Researcher: What is the target?

Modeller: A LytR/AlgR family response regulator transcription factor from Bacteroidota, possibly just one domain of it. The site spans strands and loops, mixing hydrophobic and charged side chains.

Researcher: The target sequence is: MFDQKQKEFNSVQTEYIFIKTAKKTKKIMIRDILFIESMENYIVIYTSQSKETVYCTLKVIAENLPTRSFFQSHRSFIVNADHIQAIEGNIIEIGSHKIPVSRSFKDHIYNTYIEGHFIARNRKAGD

The starting nanobody, numbered sequentially like the target, is: QVQLQESGGGLVQAGGSLRLSCAASGSISSNYAMGWYRQAPGKEREFVAAIDYDGDTFYADSVKGRFTISRDNAKNTVYLQMNSLKPEDTAVYYCAVQRLTNLTPLYWGQGTQVTVSS

A model of the two together, with the target as the first chain:
């Protein structure tokens, strides 16, 4: 079954997507995606090496990204949790970029992507 | 491109209050924030506050608790309520439209002078 073998390969190796830019089809490795910003009529995919404009919606691109690591932080942003360096208040830091977290998404992000990876101290701070 | 017009600047005694307004000539995209920067003589223009389309706010540490940003989407207007003013707040205050990433300013108003006397 050729289609089954392609499916198994892609599910094990769901590590890249293809996007259309001006005159070419470009491969983007998912691990290189830092975050995605929505504009009125397009999105911008920020990678470790470049930024790429794609004429689609956040919803469309989100359907092609692993939900284990990618989440929406704001109506205009999808963030890759694998690249988060810090969160301070309502700001996510990824490299030199500061990306907002809206109040409506904050609890979900913490409960889904942070709490299970949080290293608690043996005693409360300030004890 | 939307035009921005500030108003409400002036002279005020330390400890006093002032309210700035910024009217936009049209709707600002929901993908942008609106906010305020300020520039004292001889210094770089610095971020003060921003508010996004949904009403989430961002403040510089130096103004947290003293300044409040708000918006009226029906009037395409953003307000900065400045309380407990200090001489260090003296600057030209600029309304700005900002990208949400890094709150990077894209467009500026003409500025309004705020002077806080001791």
């Amino acid at each position: 079954m050729f289609d089954q073998k392609q499916k198994e390969f892609n599910s094990v190796q769901t590590e890249y997507i293809f996007i259309k830019t001006a005159k070419k089809t470009k491969k983007i490795m998912i691990r290189d995606i830092l975050f995605i910003e929505s504009m009125e009529n397009y999105i911008v995919i920020y990678t470790s090496q470049s930024k790429e404009t794609v004429y689609c919606t956040l919803k469309v691109i989100a359907e092609n990204l692993p939900t284990r690591s990618f989440f929406q932080s704001h109506r205009s942003f999808i963030v890759n949790a694998d690249h988060i360096q810090a969160i301070e208040g309502n700001i996510i830091e990824i490299g030199s970029h500061k990306i907002p977290v809206s109040r409506s998404f904050k609890d979900h992000i913490y409960n889904t992507y942070i709490e299970g990876h949080f290293i608690a101290r043996n005693r409360k701070a300030g004890d | 491109q939307v035009q921005l017009q500030e108003s409400g600047g002036g002279l005020v005694q330390a400890g006093g209050s002032l309210r700035l307004s910024c009217a936009a000539s049209g709707s600002i995209s929901s993908n942008y924030a609106m906010g305020w920067y300020r520039q004292a003589p001889g210094k770089e223009r610095e971020f003060v506050a921003a508010i996004d389309y949904d009403g989430d706010t961002f403040y510089a540490d130096s103004v947290k608790g003293r300044f409040t940003i708000s918006r009226d989407n029906a009037k395409n207007t953003v307000y900065l309520q400045m309380n407990s003013l200090k001489p260090e707040d003296t600057a030209v205050y600029y309304c700005a439209v900002q990208r949400l990433t890094n709150l990077t300013p894209l467009y500026w108003g003409q500025g309004t002078q705020v002077t806080v006397s001791s």

What are the comparisons based on?

Modeller: Structures and outcomes alike are computed, with each effect judged from a predicted interface rather than measured. Every mutant is built on the best design so far and compared with it.

Researcher: What does S30→M/N31→Y do in CDR1?

Modeller: It is favored by the calculation and carried forward. M30 lies against target R75, replacing a hydrogen bond. Y31 gives up hydrogen bonds to target S76 and the S38 and E40 backbone, and rests across S38, M39 and E40. Binder D54 also gains packing on R75. Broader surface contact may outweigh the lost polar bonds.

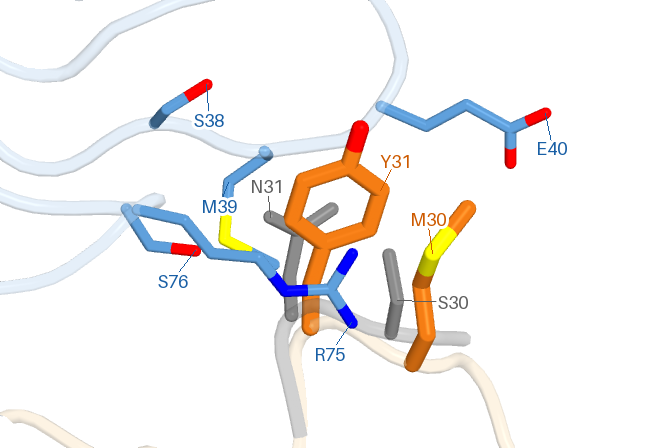
S30→M/N31→Y near target S38, M39, E40 and R75, with old side chains gray, new ones orange and target residues blue. Only one of the repeated predictions is pictured each time, with dashes for its possible hydrogen bonds; some don't hold up in repeat predictions, and the text doesn't count them.

Researcher: And D52→Y/D54→E in CDR2?

Modeller: That is computed to be strongly unfavorable, with no reliable placement of the nanobody. D52 normally hydrogen-bonds to target H74, and D54 forms a salt bridge with R75. Longer side chains may not fit those partners.

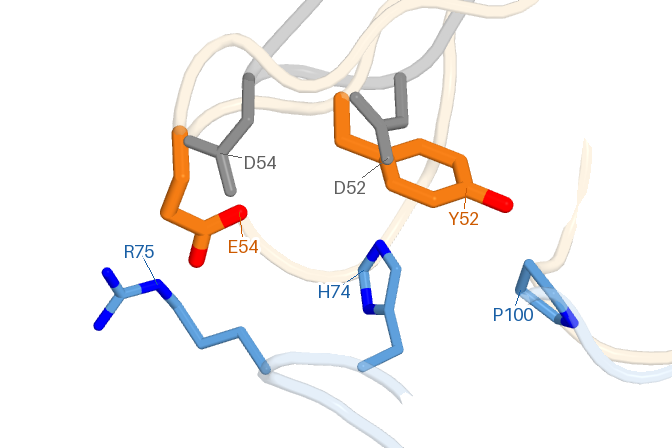
D52→Y/D54→E with target H74, R75 and P100.

Researcher: What about Y31→W/D54→S/F58→W?

Modeller: The calculation strongly disfavors it, and the docking becomes uncertain. It removes the charge facing target R75 and enlarges both the ring over M39 and the CDR2 ring against N90, I91 and P100. Any of these could be responsible.

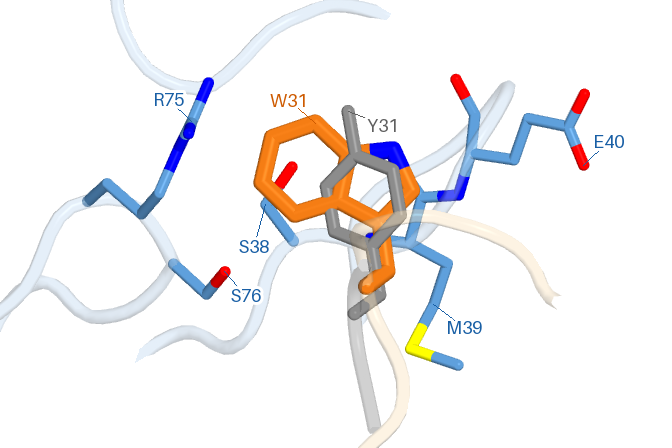
Y31→W beside target S38, M39 and E40.

Researcher: How does M30→A/N102→T fare?

Modeller: It is strongly disfavored, leaving no dependable complex. Alanine shortens the side chain covering target R75. Threonine replaces a CDR3 asparagine that hydrogen-bonds to target H97 and the K98 backbone, and its branching might disturb that pairing.

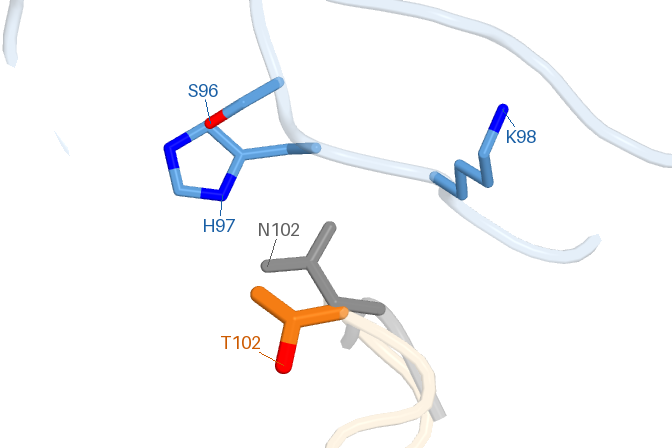
N102→T near target S96, H97 and K98.

Researcher: Y31→R/L100→M?

Modeller: Computed to be highly unfavorable, with the binding geometry unresolved. Flexible chains replace the ring over target M39 and the CDR3 leucine against F77, perhaps fitting less snugly.

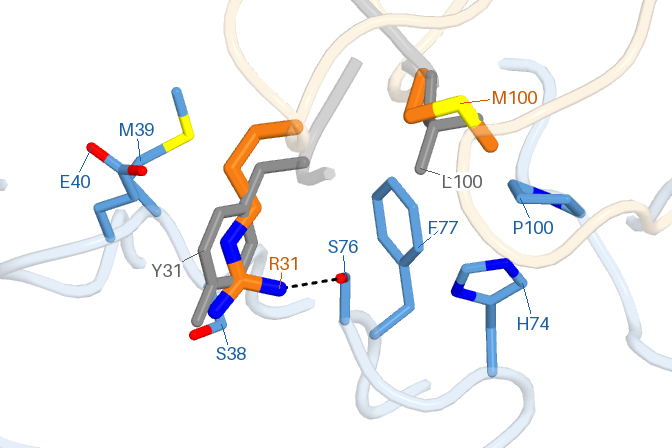
Y31→R/L100→M with target M39, E40 and F77.

Researcher: What happens with N102→S alone?

Modeller: It is strongly disfavored by the calculation, and no trustworthy pose emerges. Serine may be too short for asparagine's contacts with target H97, a loss this particular design seems unable to absorb.

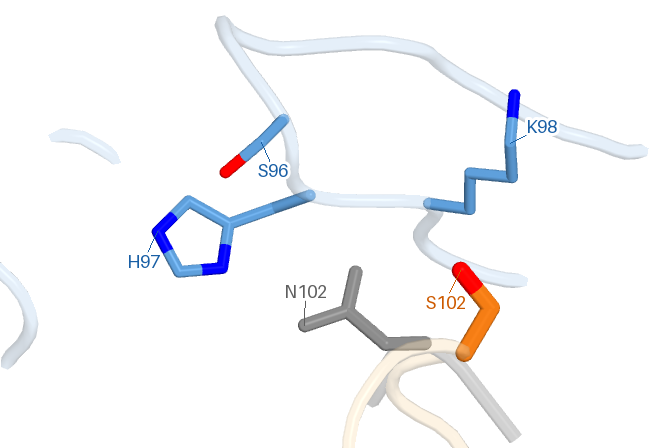
N102→S beside target H97 and K98.

Researcher: And M30→S/Y31→S/T101→V?

Modeller: That is computed to be unfavorable. The serines only graze the target's S38–E40 stretch and R75, and binder Y32 loses contact with M39. In CDR3, valine still meets target F35 and F77 but cannot make threonine's hydrogen bond to E37. Thinner CDR1 packing is a plausible cause, though not isolated.

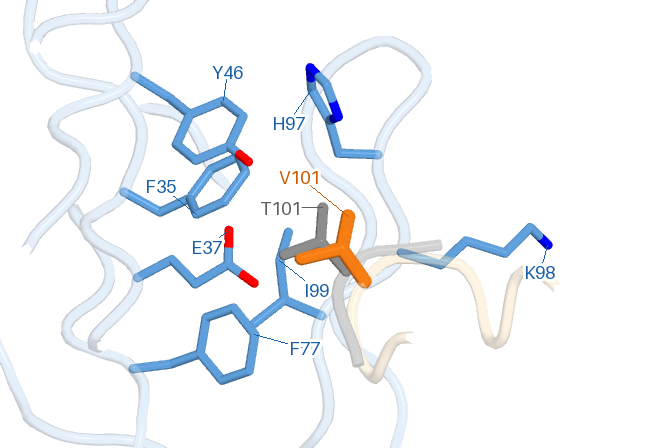
T101→V among target F35, E37 and F77.

Researcher: What does D52→N do?

Modeller: The calculation disfavors it heavily and cannot settle on a placement. Asparagine is about the same size as aspartate, so the carboxylate's charge or hydrogen-bonding pattern probably matters opposite target H74.

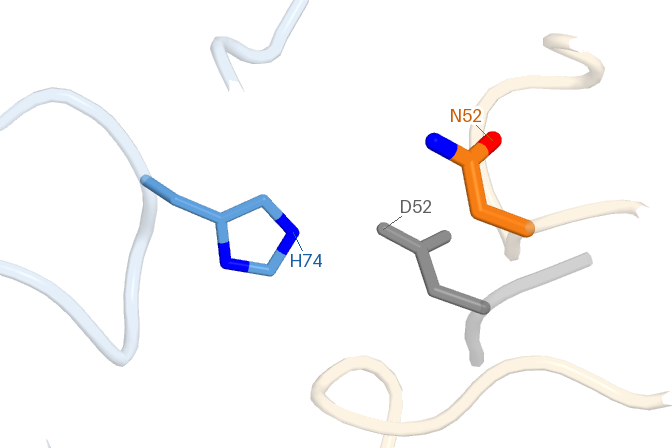
D52→N next to target H74.

Researcher: How about D56→Y in CDR2?

Modeller: It is computed to be very unfavorable. Aspartate's salt bridge to target R103 and hydrogen bond to its backbone disappear, leaving tyrosine against target S102. Binder T101 also slips off F77, so the bulky ring may shift the wider interface.

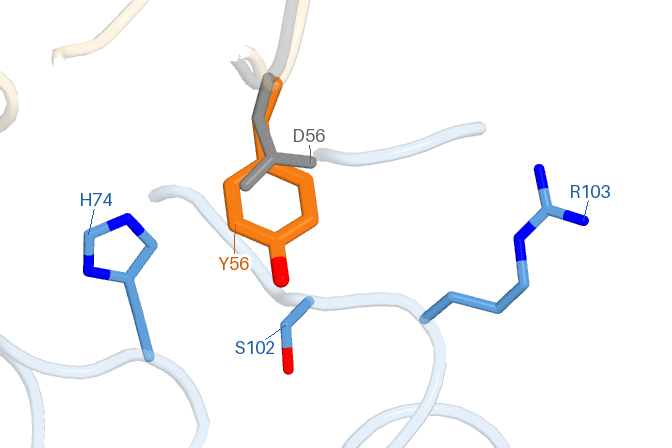
D56→Y near target S102 and R103.

Researcher: Y32→W/Y53→G?

Modeller: Strongly disfavored, with no convincing arrangement of the two proteins. Y32 in CDR1 rests on target M39, while Y53 in CDR2 only brushes R75. Crowding by tryptophan or loop loosening by glycine could be the cause.

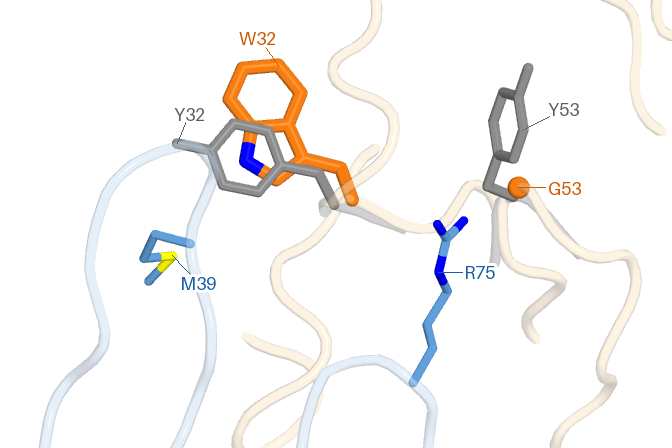
Y32→W/Y53→G with target M39 and R75.

Researcher: What about Y53→R/D56→E?

Modeller: This pair is computed to be sharply unfavorable, and its pose is uncertain. Arginine brings positive charge near target R75, which may repel it, while glutamate lengthens the acid paired with R103.

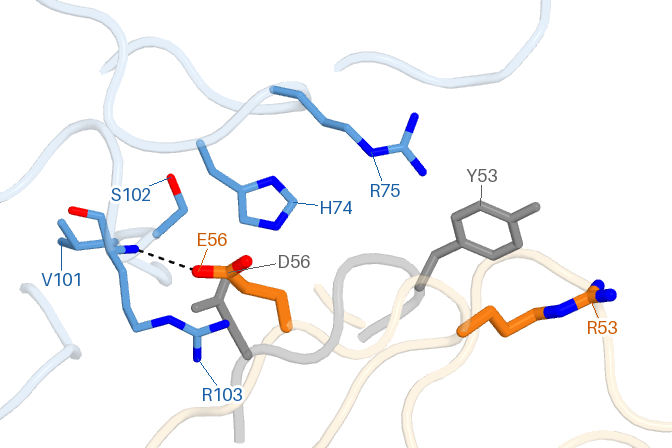
Y53→R/D56→E with target R75, S102 and R103.

Researcher: And M30→S/T101→V/N102→G?

Modeller: The calculation strongly disfavors it, giving no reliable complex. The edits shrink the side chain on target R75, remove the hydroxyl bonded to E37 and delete the side chain against H97. Their effects cannot be separated.

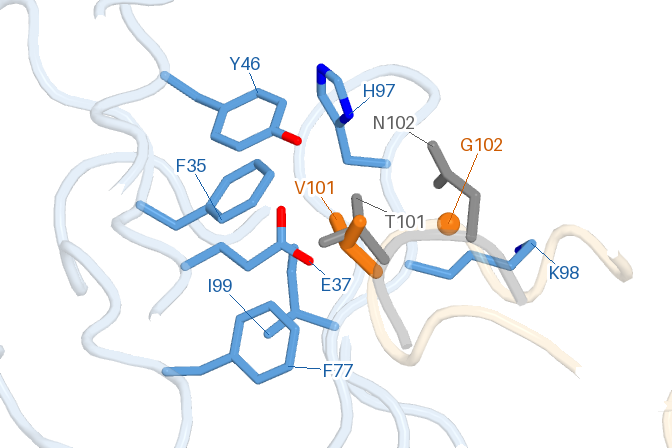
T101→V/N102→G near target F35, E37, F77 and H97.

Researcher: What does Q98→L/T101→V/N102→S do in CDR3?

Modeller: It is favored by the calculation and becomes the best design so far. Binder V101 packs against target F35, F77 and E37, without the hydrogen bond. Binder S102 loses H97 but keeps the bonds to the K98 backbone. Binder position 98 has no steady target contact before or after. Since N102→S alone is strongly disfavored, its effect evidently depends on its neighbors. Leucine might help shape the loop, but the contacts do not explain the reversal.

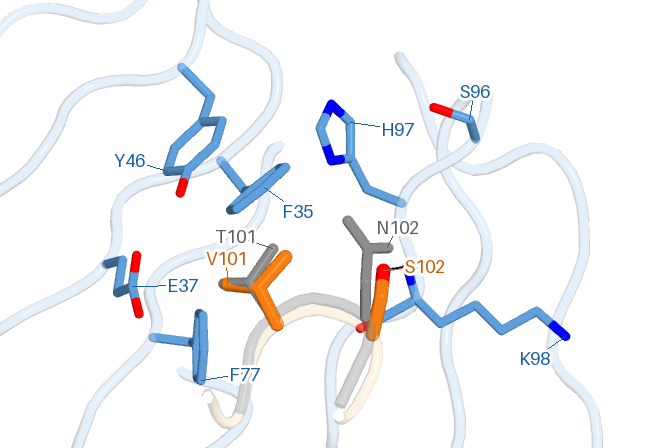
T101→V/N102→S with target F35, E37, F77 and K98.

Researcher: How does D56→L fare?

Modeller: It is computed to be favorable and is kept. Leucine trades the contacts with target R103 for packing on N90, and still touches target S102. Binder D54 loses its backbone bond to R103, while binder V101 gains target I99. The salt bridge is therefore dispensable here. Leucine may simply fit better than tyrosine, although their CDR3 backgrounds differ.

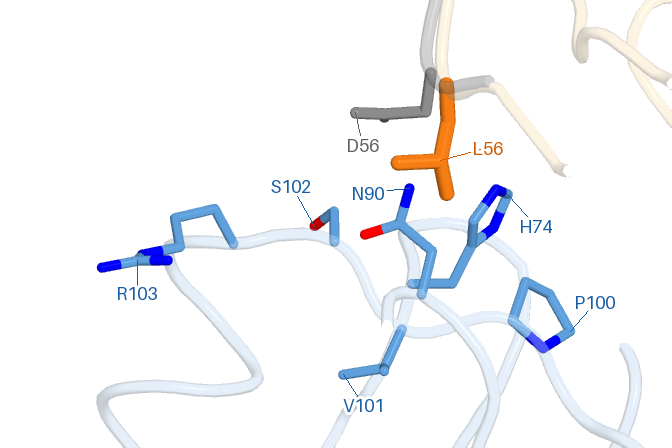
D56→L among target N90, S102 and R103.

Researcher: And R99→I in CDR3?

Modeller: The calculation disfavors it. Arginine forms a salt bridge with target E37 and a hydrogen bond with Y46, whereas isoleucine finds no lasting partner. Binder V101 loses E37 too. Those interactions seem worth arginine's closeness to the target's positive K51.

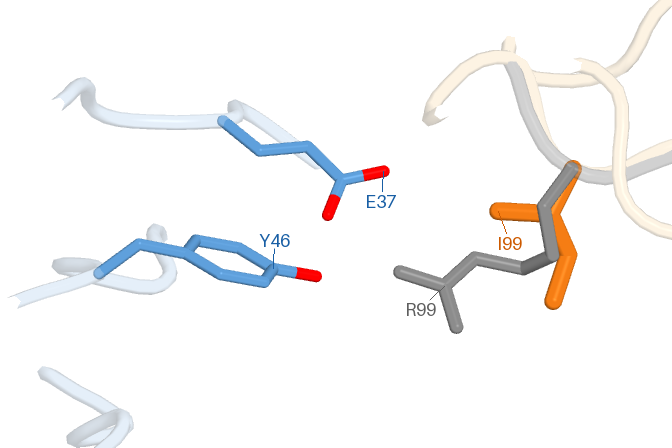
R99→I near target E37 and Y46.

Researcher: What about Y31→D/Y32→D?

Modeller: That is computed to be strongly unfavorable. D31 gains a salt bridge with target R75 and a hydrogen bond with S76, and binder L100 gains contact with target P100. However, the aromatic cover over S38–E40 is gone, and D32 makes no steady contact. The new bonds apparently cannot replace that packing.

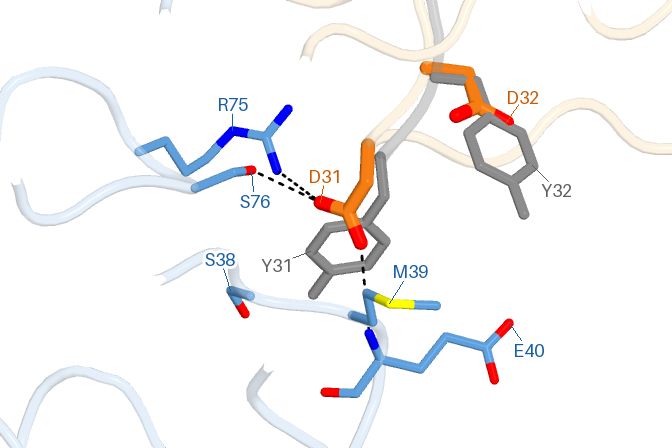
Y31→D/Y32→D with target M39, E40, R75 and S76.

Researcher: Y32→L/D52→T/F58→H?

Modeller: Strongly disfavored by the calculation, with no credible pose. It removes a ring from target M39 and the carboxylate from H74, and offers I91 and P100 a more polar ring. The result is consistent with D52→N, though all three edits could contribute.

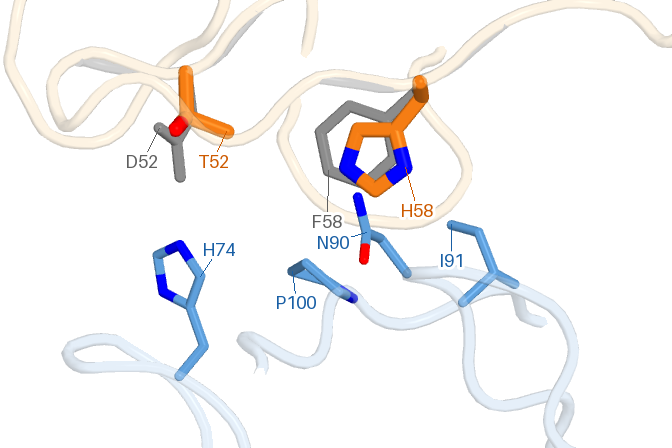
D52→T/F58→H, laid onto the earlier design's pose, with target H74, N90, I91 and P100.

Researcher: Which design comes out best overall?

Modeller: The one carrying S30→M/N31→Y/D56→L/Q98→L/T101→V/N102→S. It is strongly favored over the start, with a confidently predicted interface.

Its sequence is: QVQLQESGGGLVQAGGSLRLSCAASGSISMYYAMGWYRQAPGKEREFVAAIDYDGLTFYADSVKGRFTISRDNAKNTVYLQMNSLKPEDTAVYYCAVLRLVSLTPLYWGQGTQVTVSS

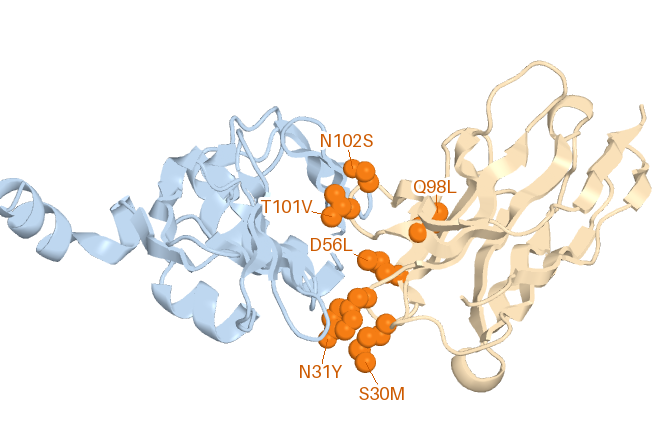
The final complex, with target pale blue, binder pale orange and side chains that differ from the start as orange spheres.

Researcher: So what does this target want from a binder?

Modeller: In CDR1, the predictions favor broad packing, with methionine at 30 against target R75 and tyrosines at 31 and 32 over the M39 region. In CDR2, they favor aspartate at 52 for target H74 and leucine at 56 against N90 and S102. The best design also retains D54 for target R75 and F58 for I91 and P100, though neither is varied alone.

In CDR3, they favor arginine at 99 for target E37 and Y46. Binder L100 and V101 cover the target's aromatic patch, and position 102 pairs with the K98 backbone. Binder L98, V101 and S102 are supported only as a set.

The predictions argue against replacing D52 or R99, putting small or charged residues in place of the CDR1 tyrosines, placing tyrosine at 56, or shortening N102 on its own.